# Designing a nanobody against a GntR family regulator from Catonella

The site on this Catonella transcriptional regulator posed a mixed chemical problem. A loop and several helices placed proline and tyrosine rings among charged side chains, so a binder had to cover nonpolar surface without stranding the charges beside it.

Target sequence: MAWSLDEGLPIYPQLMDEIRRRIVTEVYKAGDRIPSVRELAAEAEVNANTMQKALSELEREELLVTMRSTGRTVTQDVEKIKGTKKTMAEREISRCMTYMRELGYSMEEIQNLIANYKA

Starting nanobody: QVQLQESGGGLVQAGGSLRLSCATSTHTLSSYDMAWFRQAPGKEREFVAVLYSSIDFLDYANSVKNRFTISRDNAKNTVYLQMNSLKPEDTAVYYCAADPPGGGFGGYLPYANWGQGTQVTVSS

The predicted pose of the binder on its target:
Amino acid sequence: MAWSLDEGLPIYPQLMDEIRRRIVTEVYKAGDRIPSVRELAAEAEVNANTMQKALSELEREELLVTMRSTGRTVTQDVEKIKGTKKTMAEREISRCMTYMRELGYSMEEIQNLIANYKA
Amino acid sequence: QVQLQESGGGLVQAGGSLRLSCATSTHTLSSYDMAWFRQAPGKEREFVAVLYSSIDFLDYANSVKNRFTISRDNAKNTVYLQMNSLKPEDTAVYYCAADPPGGGFGGYLPYANWGQGTQVTVSS
Repeated sequence: MAWSLDEGLPIYPQLMDEIRRRIVTEVYKAGDRIPSVRELAAEAEVNANTMQKALSELEREELLVTMRSTGRTVTQDVEKIKGTKKTMAEREISRCMTYMRELGYSMEEIQNLIANYKA
Repeated sequence: QVQLQESGGGLVQAGGSLRLSCATSTHTLSSYDMAWFRQAPGKEREFVAVLYSSIDFLDYANSVKNRFTISRDNAKNTVYLQMNSLKPEDTAVYYCAADPPGGGFGGYLPYANWGQGTQVTVSS
């Protein structure tokens, strides 16, 4: 699976965000084993130490769990995964609202644009 | 908010070195994630180096690998960027940035607190 890293931005947060995205979209399902540090680093074309730090932080956040018999797996706590998904969505909404207001749109205008949006 | 001040920029010949400094009198930087970015004329601002305070981790853009070093002196409340083996393509305005720990979520939000920048010009 390909990674889309922006070299103009810090790498570490992008690695964590892509793994979070894979978890909340069920590319990695709750309870599933994820690829090793070496496999993920090779996939992303990044330093293994950077990938290891990203995975360790996701463990500290309790989104990943280390199991002796199965290695690193996605948490079985579905509410944690749902909470992560909600936080990611709220962040994107906040970014969008901030930029739209900088462009001069009112809240009412933004709401109308969203209501009329067709994907 | 955090008032960051960069210094140490200037004109240098290719192959030379400079050390940039980033300091503040308003906050203690040891608890912040600190980064350097740069912006060349007509280009978007790009990541150079970062120090993540909460996990004591350093990372660098591939373009500056093994040439630049970010460091911090807590006694002086100052973050540095040591730039060695400078190339003309390193010419840019260099910005210091600061966020509270864990501030970046994904790569889409740059740091919230920025300095005014210091010019680095590398002549061939």

Structures and binding changes all came from computation, with nothing measured in the lab. Numbering is sequential along each chain, not by an antibody scheme. Replaced residues are always the binder's, and their contact partners the target's.

## CDR2 and CDR3 around the target's Tyr12 and Pro13

The first variant changed phenylalanine 57 to isoleucine, glycine 104 to leucine, glycine 106 to serine and tyrosine 108 to alanine. Phe57 had rested against target Tyr12, Thr50 and Lys53, both glycines had grazed Pro13, and Tyr108 had contacted Arg95. There was reason to expect weaker binding than with the starting design. No reliable pose emerged, and no single replacement could be blamed.

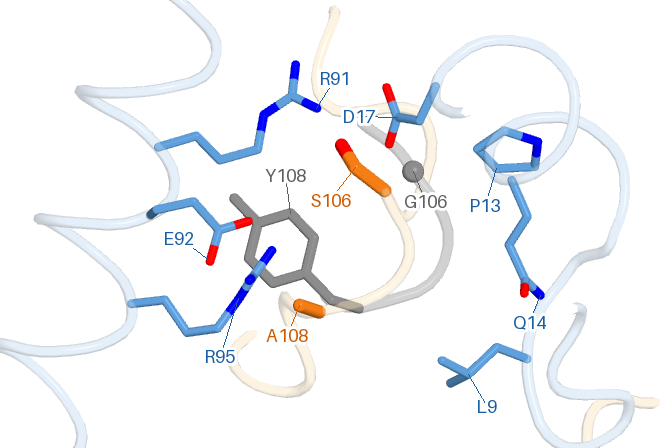
Tyrosine 108 to alanine and glycine 106 to serine near target Pro13 and Arg95, with old side chains gray, new ones orange and the target blue. Here and below, any dashes link polar atoms that lie close in one sampled model; the text counts only contacts that most of the models share.

Next came tyrosine 52 to tryptophan, replacing a ring that lay against target Tyr12 and Pro13. Modelled in complex, this variant seemed a much weaker binder. Its placement was uncertain, perhaps because the larger ring did not fit these surroundings.

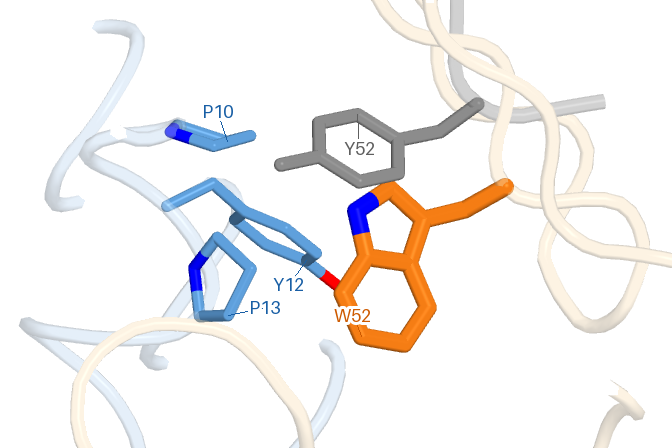
Tyrosine 52 to tryptophan beside target Pro10, Tyr12 and Pro13.

Tyrosine 52 to threonine was combined with glycine 106 to leucine, glycine 107 to proline and leucine 109 to phenylalanine. Both glycines had brushed target Pro13 and Gln14, while Leu109 had leaned on Arg95. With these introduced, the predicted complex was far weaker and had no dependable pose. Lost ring contacts or a stiffened CDR3 could have contributed.

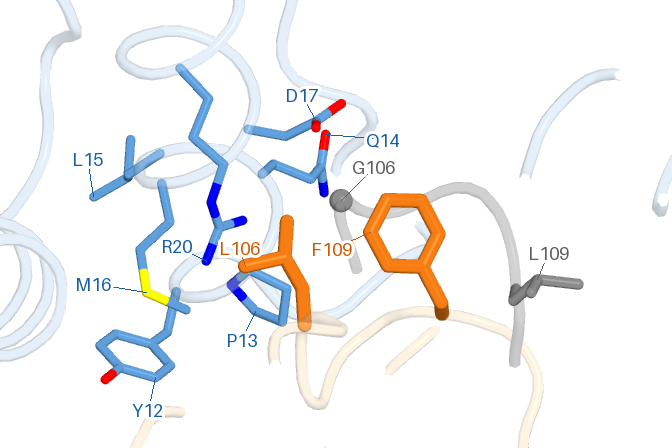
Glycine 106 to leucine and leucine 109 to phenylalanine, overlaid on the earlier pose near target Pro13, Gln14 and Asp17.

## CDR3 and the target's Arg91 and Arg95

Phenylalanine 105 to tyrosine altered a residue that lay along target Arg91 and made a backbone hydrogen bond to it. The prediction was that binding would stay about the same. Tyr105 kept the packing without the bond, so its hydroxyl apparently offered no net benefit.

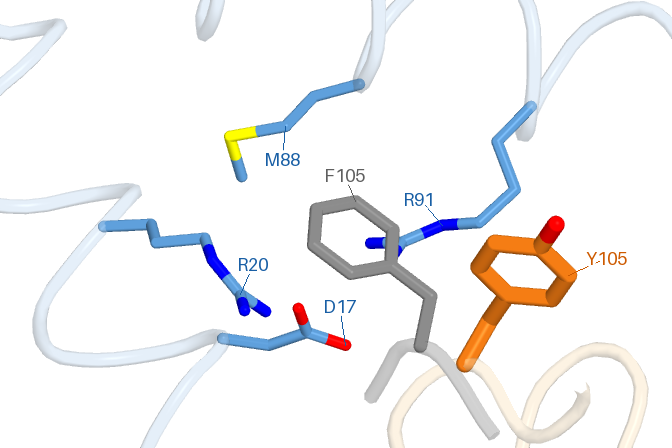
Phenylalanine 105 to tyrosine near target Met88 and Arg91.

Another variant changed phenylalanine 57 to histidine, glycine 106 to alanine, glycine 107 to arginine and leucine 109 to asparagine, reaching the contacts at target Tyr12, Pro13 and Arg95. It was predicted to engage the target less strongly than the starting design, still the best so far. No pose was trustworthy, though making two hydrophobic contact residues polar was a plausible cost.

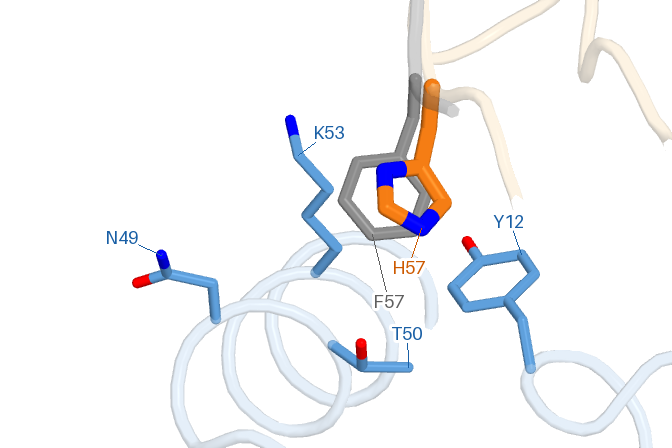
Phenylalanine 57 to histidine beside target Tyr12, Thr50 and Lys53.

Aspartate 59 to arginine came with phenylalanine 105 to glutamine, tyrosine 108 to serine and leucine 109 to tryptophan. Asp59 had only skimmed target Ile11, Tyr12 and Thr50, while the others had held Arg91 and Arg95. This yielded a binder expected to grip about as firmly, but in a different pose. Arg59 formed a salt bridge with target Glu90, and Trp109 settled against Arg20, Glu61, Thr84, Thr87 and Met88. Gln105 and Ser108 touched little, suggesting that new contacts merely offset lost ones.

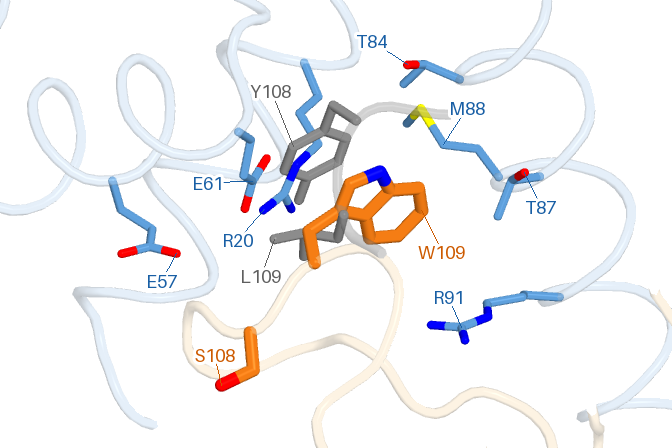
Leucine 109 to tryptophan and tyrosine 108 to serine near target Glu57, Glu61 and Met88, with the old binder overlaid on the new pose.

Again from the starting design came aspartate 59 to leucine, glycine 104 to methionine, phenylalanine 105 to valine and leucine 109 to glutamate. The first two positions had made glancing contacts, and the others had lain against target Arg91 and Arg95. There was reason to expect much weaker binding. Without a credible pose, the cause remained unclear.

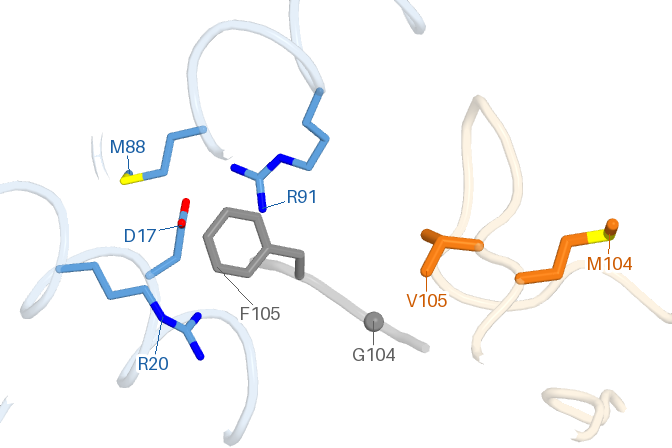
Phenylalanine 105 to valine and glycine 104 to methionine, overlaid on the earlier pose near target Met88 and Arg91.

## The aromatic contacts and their neighbours

Tyrosine 52 to phenylalanine, phenylalanine 57 to tyrosine, phenylalanine 105 to tyrosine and glycine 107 to alanine were tried together, at positions touching target Tyr12, Pro13 and Arg91. The modelled variant appeared a far weaker binder and could not be placed reliably. Tyr105 had been neutral alone, which cast suspicion on the other replacements or the combination.

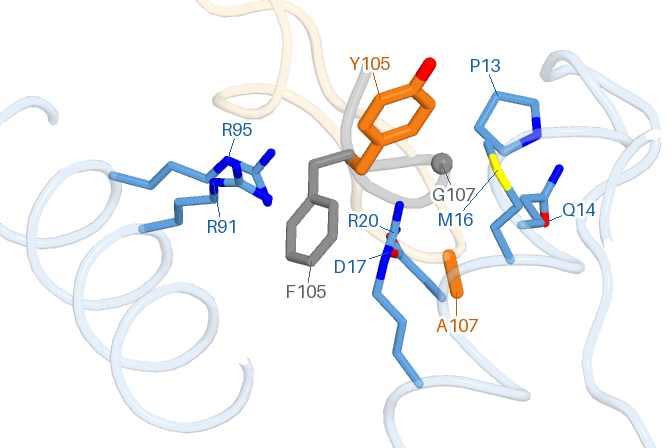
Phenylalanine 105 to tyrosine and glycine 107 to alanine near target Pro13, Gln14 and Arg91.

Tyrosine 52 to tryptophan returned alongside serine 54 to arginine, proline 101 to valine and glycine 104 to proline. Tyr52 had covered target Tyr12 and Pro13, Gly104 had grazed Pro13, and the other two had lacked steady contacts. With these introduced, the predicted complex was tighter, and this became the best design so far.

Trp52 extended its coverage to target Pro10, and Arg54 formed a salt bridge with Glu57 while lying against the like-charged Arg60. Pro104 met Thr87, Val101 made no lasting contact, and the unchanged Tyr108 reached Pro13. Since tryptophan alone had fared badly, its fit probably depended on the accompanying replacements.

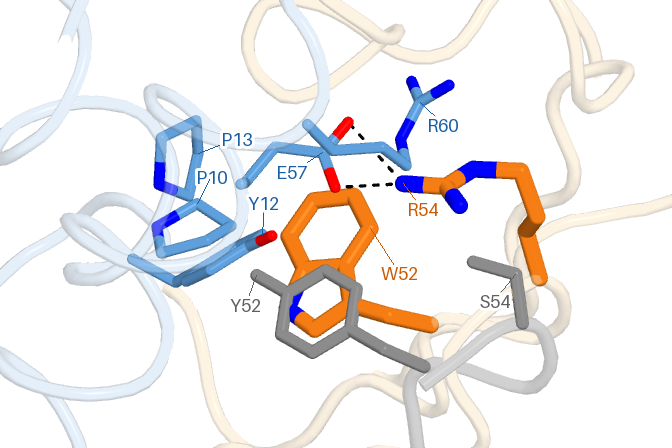
Tyrosine 52 to tryptophan and serine 54 to arginine with target Pro10, Tyr12, Pro13, Glu57 and Arg60.

On that new background, leucine 58 to alanine shortened a residue with no steady target contact. Binding was expected to stay about the same, and the replacement was not kept. Ala58 also stayed clear of the target. The binder's Tyr108 gained hydrogen bonds to the backbone of Pro13 and Gln14, without evident benefit.

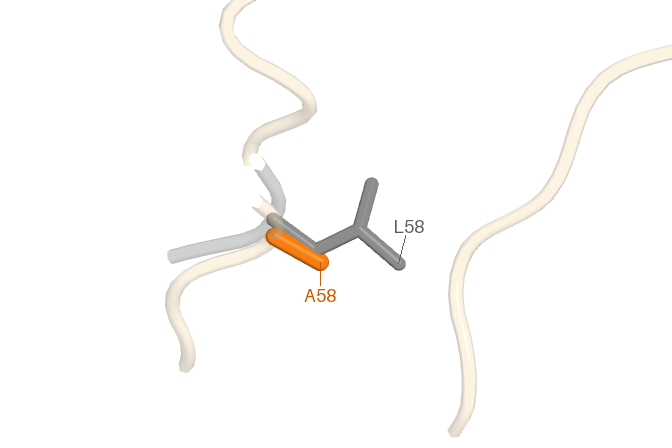
Leucine 58 to alanine, with no target residue close enough to draw.

Glycine 106 to leucine changed another residue that had no steady contact in this design. The variant was predicted to engage the target far less strongly than the best design so far, and had no convincing pose. Lost contacts could not explain that, but CDR3 may have needed glycine's small size or backbone freedom.

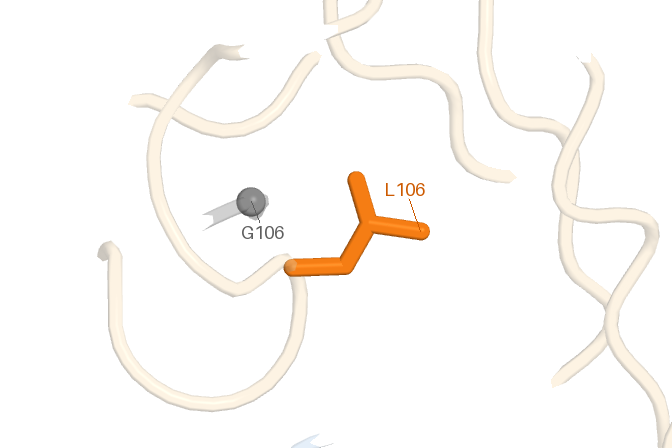
Glycine 106 to leucine, overlaid on the earlier pose, with no target residue close enough to draw.

## CDR2 along the target's Tyr12, Lys53 and Glu57

Phenylalanine 57 to leucine replaced the ring lying against target Tyr12, Thr50 and Lys53. It yielded a binder predicted to grip much more firmly, and became the best design so far. Leu57 kept all three partners, while the binder's Ile55 gained a backbone hydrogen bond to Lys53 and its Asp59 settled against Ile11. The smaller side chain probably let CDR2 seat more closely.

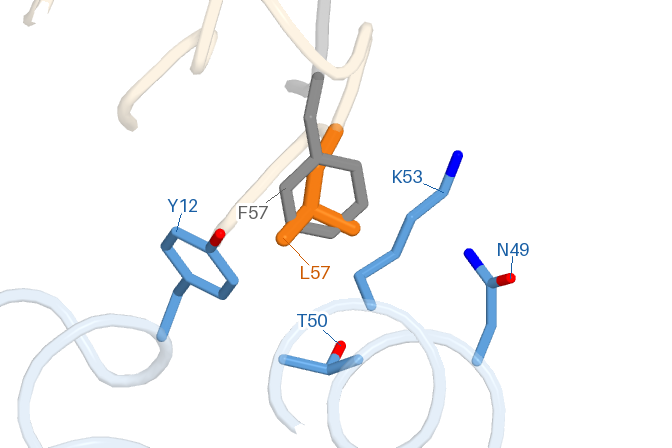
Phenylalanine 57 to leucine among target Tyr12, Thr50 and Lys53.

Arginine 54 to serine then reverted the residue that paired with target Glu57 and lay against Arg60. There was reason to expect weaker binding. Ser54 held neither contact, suggesting that the salt bridge and packing had outweighed any repulsion from Arg60.

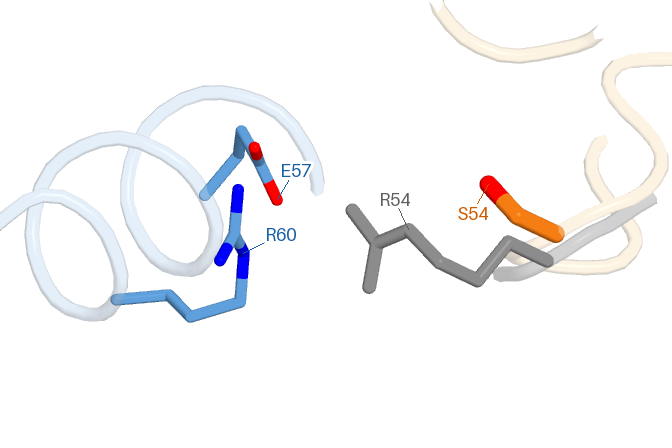
Arginine 54 to serine near target Glu57 and Arg60.

The next variant combined leucine 57 to asparagine, aspartate 59 to tryptophan, glycine 106 to tyrosine and tyrosine 108 to phenylalanine. Leu57 had filled the patch beside target Tyr12, and Gly106 had skimmed Pro13 and Arg91. Asp59 had hydrogen bonded to the backbone of Ile11 and Tyr12, and Tyr108 to Asp17 and the backbone of Pro13 and Gln14. In the model, this seemed a much weaker binder, with no settled pose. Lost hydrogen bonds, polarity at 57 and bulk at 106 were all possible causes.

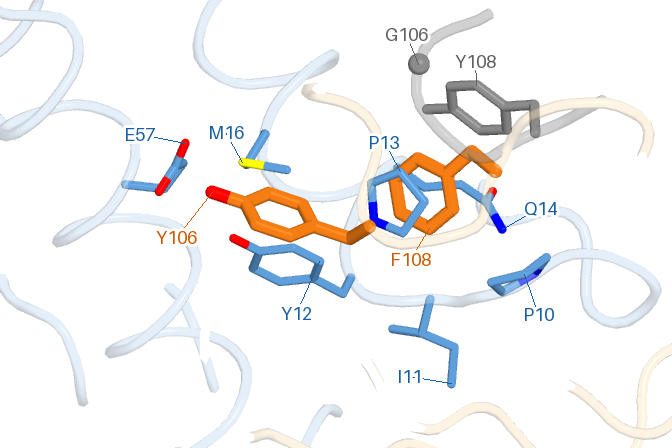
Tyrosine 108 to phenylalanine and glycine 106 to tyrosine, overlaid on the earlier pose near target Tyr12, Pro13 and Gln14.

Isoleucine 55 to glutamine changed a residue nestled against target Tyr12 and Lys53. With it introduced, the predicted complex was weaker. Gln55 kept those contacts and added a hydrogen bond to Glu57, and the binder's Phe105 regained its backbone bond to Arg91. The contacts did not explain the loss, though partly burying an amide may have been costly.

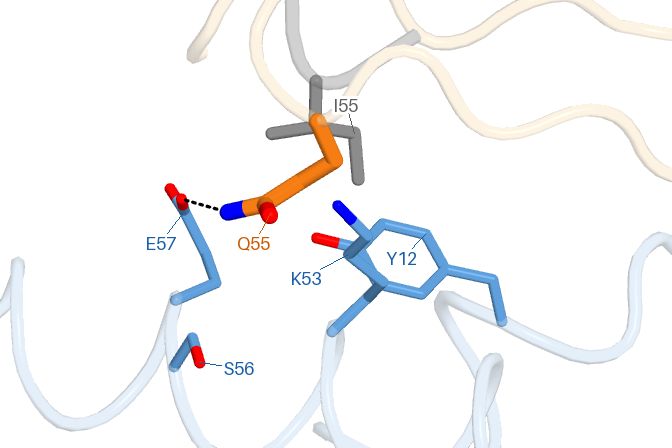
Isoleucine 55 to glutamine beside target Tyr12, Lys53 and Glu57.

Valine 50 to tyrosine was tried with isoleucine 55 to valine, leucine 57 to methionine and tyrosine 108 to phenylalanine. Val50 had touched target Pro10, Ile55 and Leu57 had flanked Tyr12, and Tyr108 had bonded around Pro13 and Asp17. Binding was expected to weaken greatly. No reliable pose remained, possibly through crowding at Pro10 or loss of the Tyr108 hydroxyl.

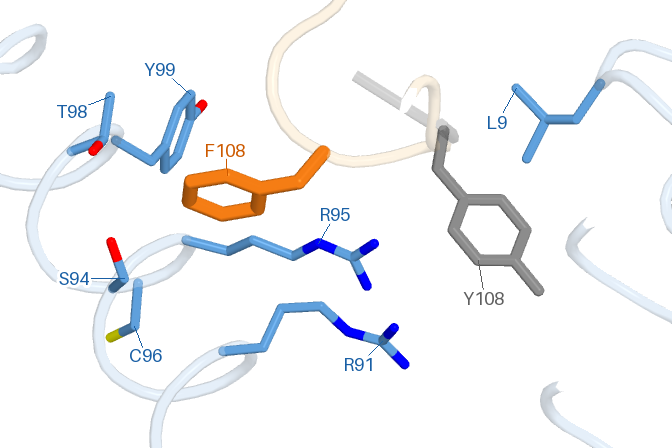
Tyrosine 108 to phenylalanine, overlaid on the earlier pose near target Leu9, Ser94 and Arg95.

Leucine 57 to isoleucine moved only a branch point in the side chain touching target Tyr12, Thr50 and Lys53. The variant was predicted to engage the target far less strongly than the best design so far. Ile57 retained only Lys53, so branching next to the backbone apparently suited this patch poorly.

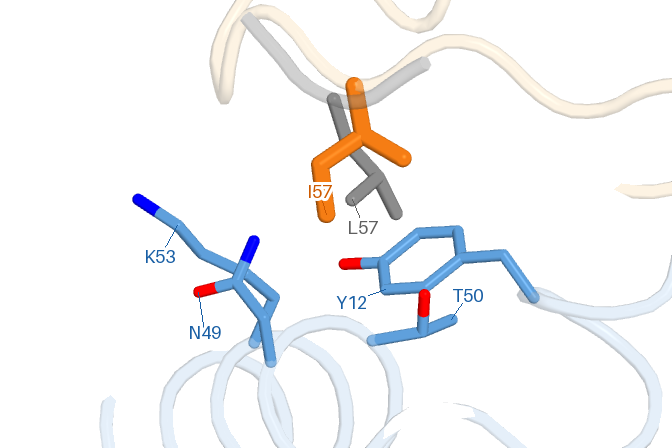
Leucine 57 to isoleucine near target Tyr12, Thr50 and Lys53.

Leucine 57 to lysine put a charge into that same patch. It yielded a binder expected to grip much less firmly, with no dependable pose. Repulsion from target Lys53 and poorer nonpolar packing were likely reasons.

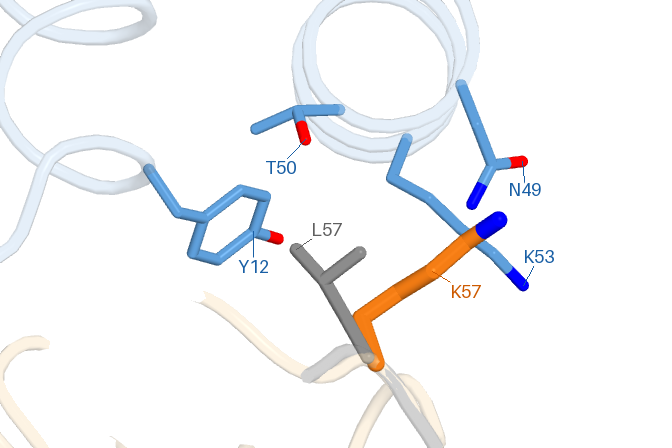
Leucine 57 to lysine, overlaid on the earlier pose near target Tyr12, Thr50 and Lys53.

## The whole interface

The best design overall carried tyrosine 52 to tryptophan, serine 54 to arginine, phenylalanine 57 to leucine, proline 101 to valine and glycine 104 to proline. It was predicted to bind far better than the start, although its modelled interface was only moderately certain.

Final sequence: QVQLQESGGGLVQAGGSLRLSCATSTHTLSSYDMAWFRQAPGKEREFVAVLWSRIDLLDYANSVKNRFTISRDNAKNTVYLQMNSLKPEDTAVYYCAADPVGGPFGGYLPYANWGQGTQVTVSS

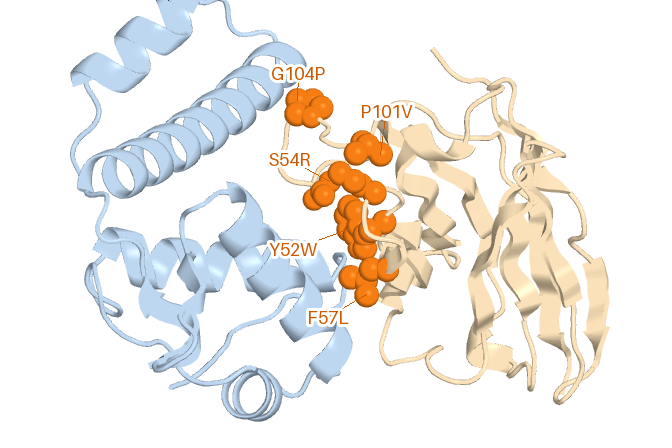
The whole final complex, with the target pale blue, the binder pale orange and side chains that differ from the start as orange spheres.

The predictions favored nonpolar cover over target Pro10, Tyr12 and Pro13, supplied by the binder's Phe47, Val50, Trp52, Ile55 and Leu57. Single replacements most clearly supported leucine at 57, isoleucine at 55, glycine at 106 and arginine at 54, opposite target Glu57. Tryptophan at 52 was favored only with its accompanying replacements. The binder's Asp59 and Tyr108 hydrogen bonded to the target's backbone, and its Phe105 lay against Ser94 and Arg95, though these roles were not isolated in the final design. The predictions argued against isoleucine or lysine at 57, glutamine at 55, serine at 54 and a bulky side chain at 106.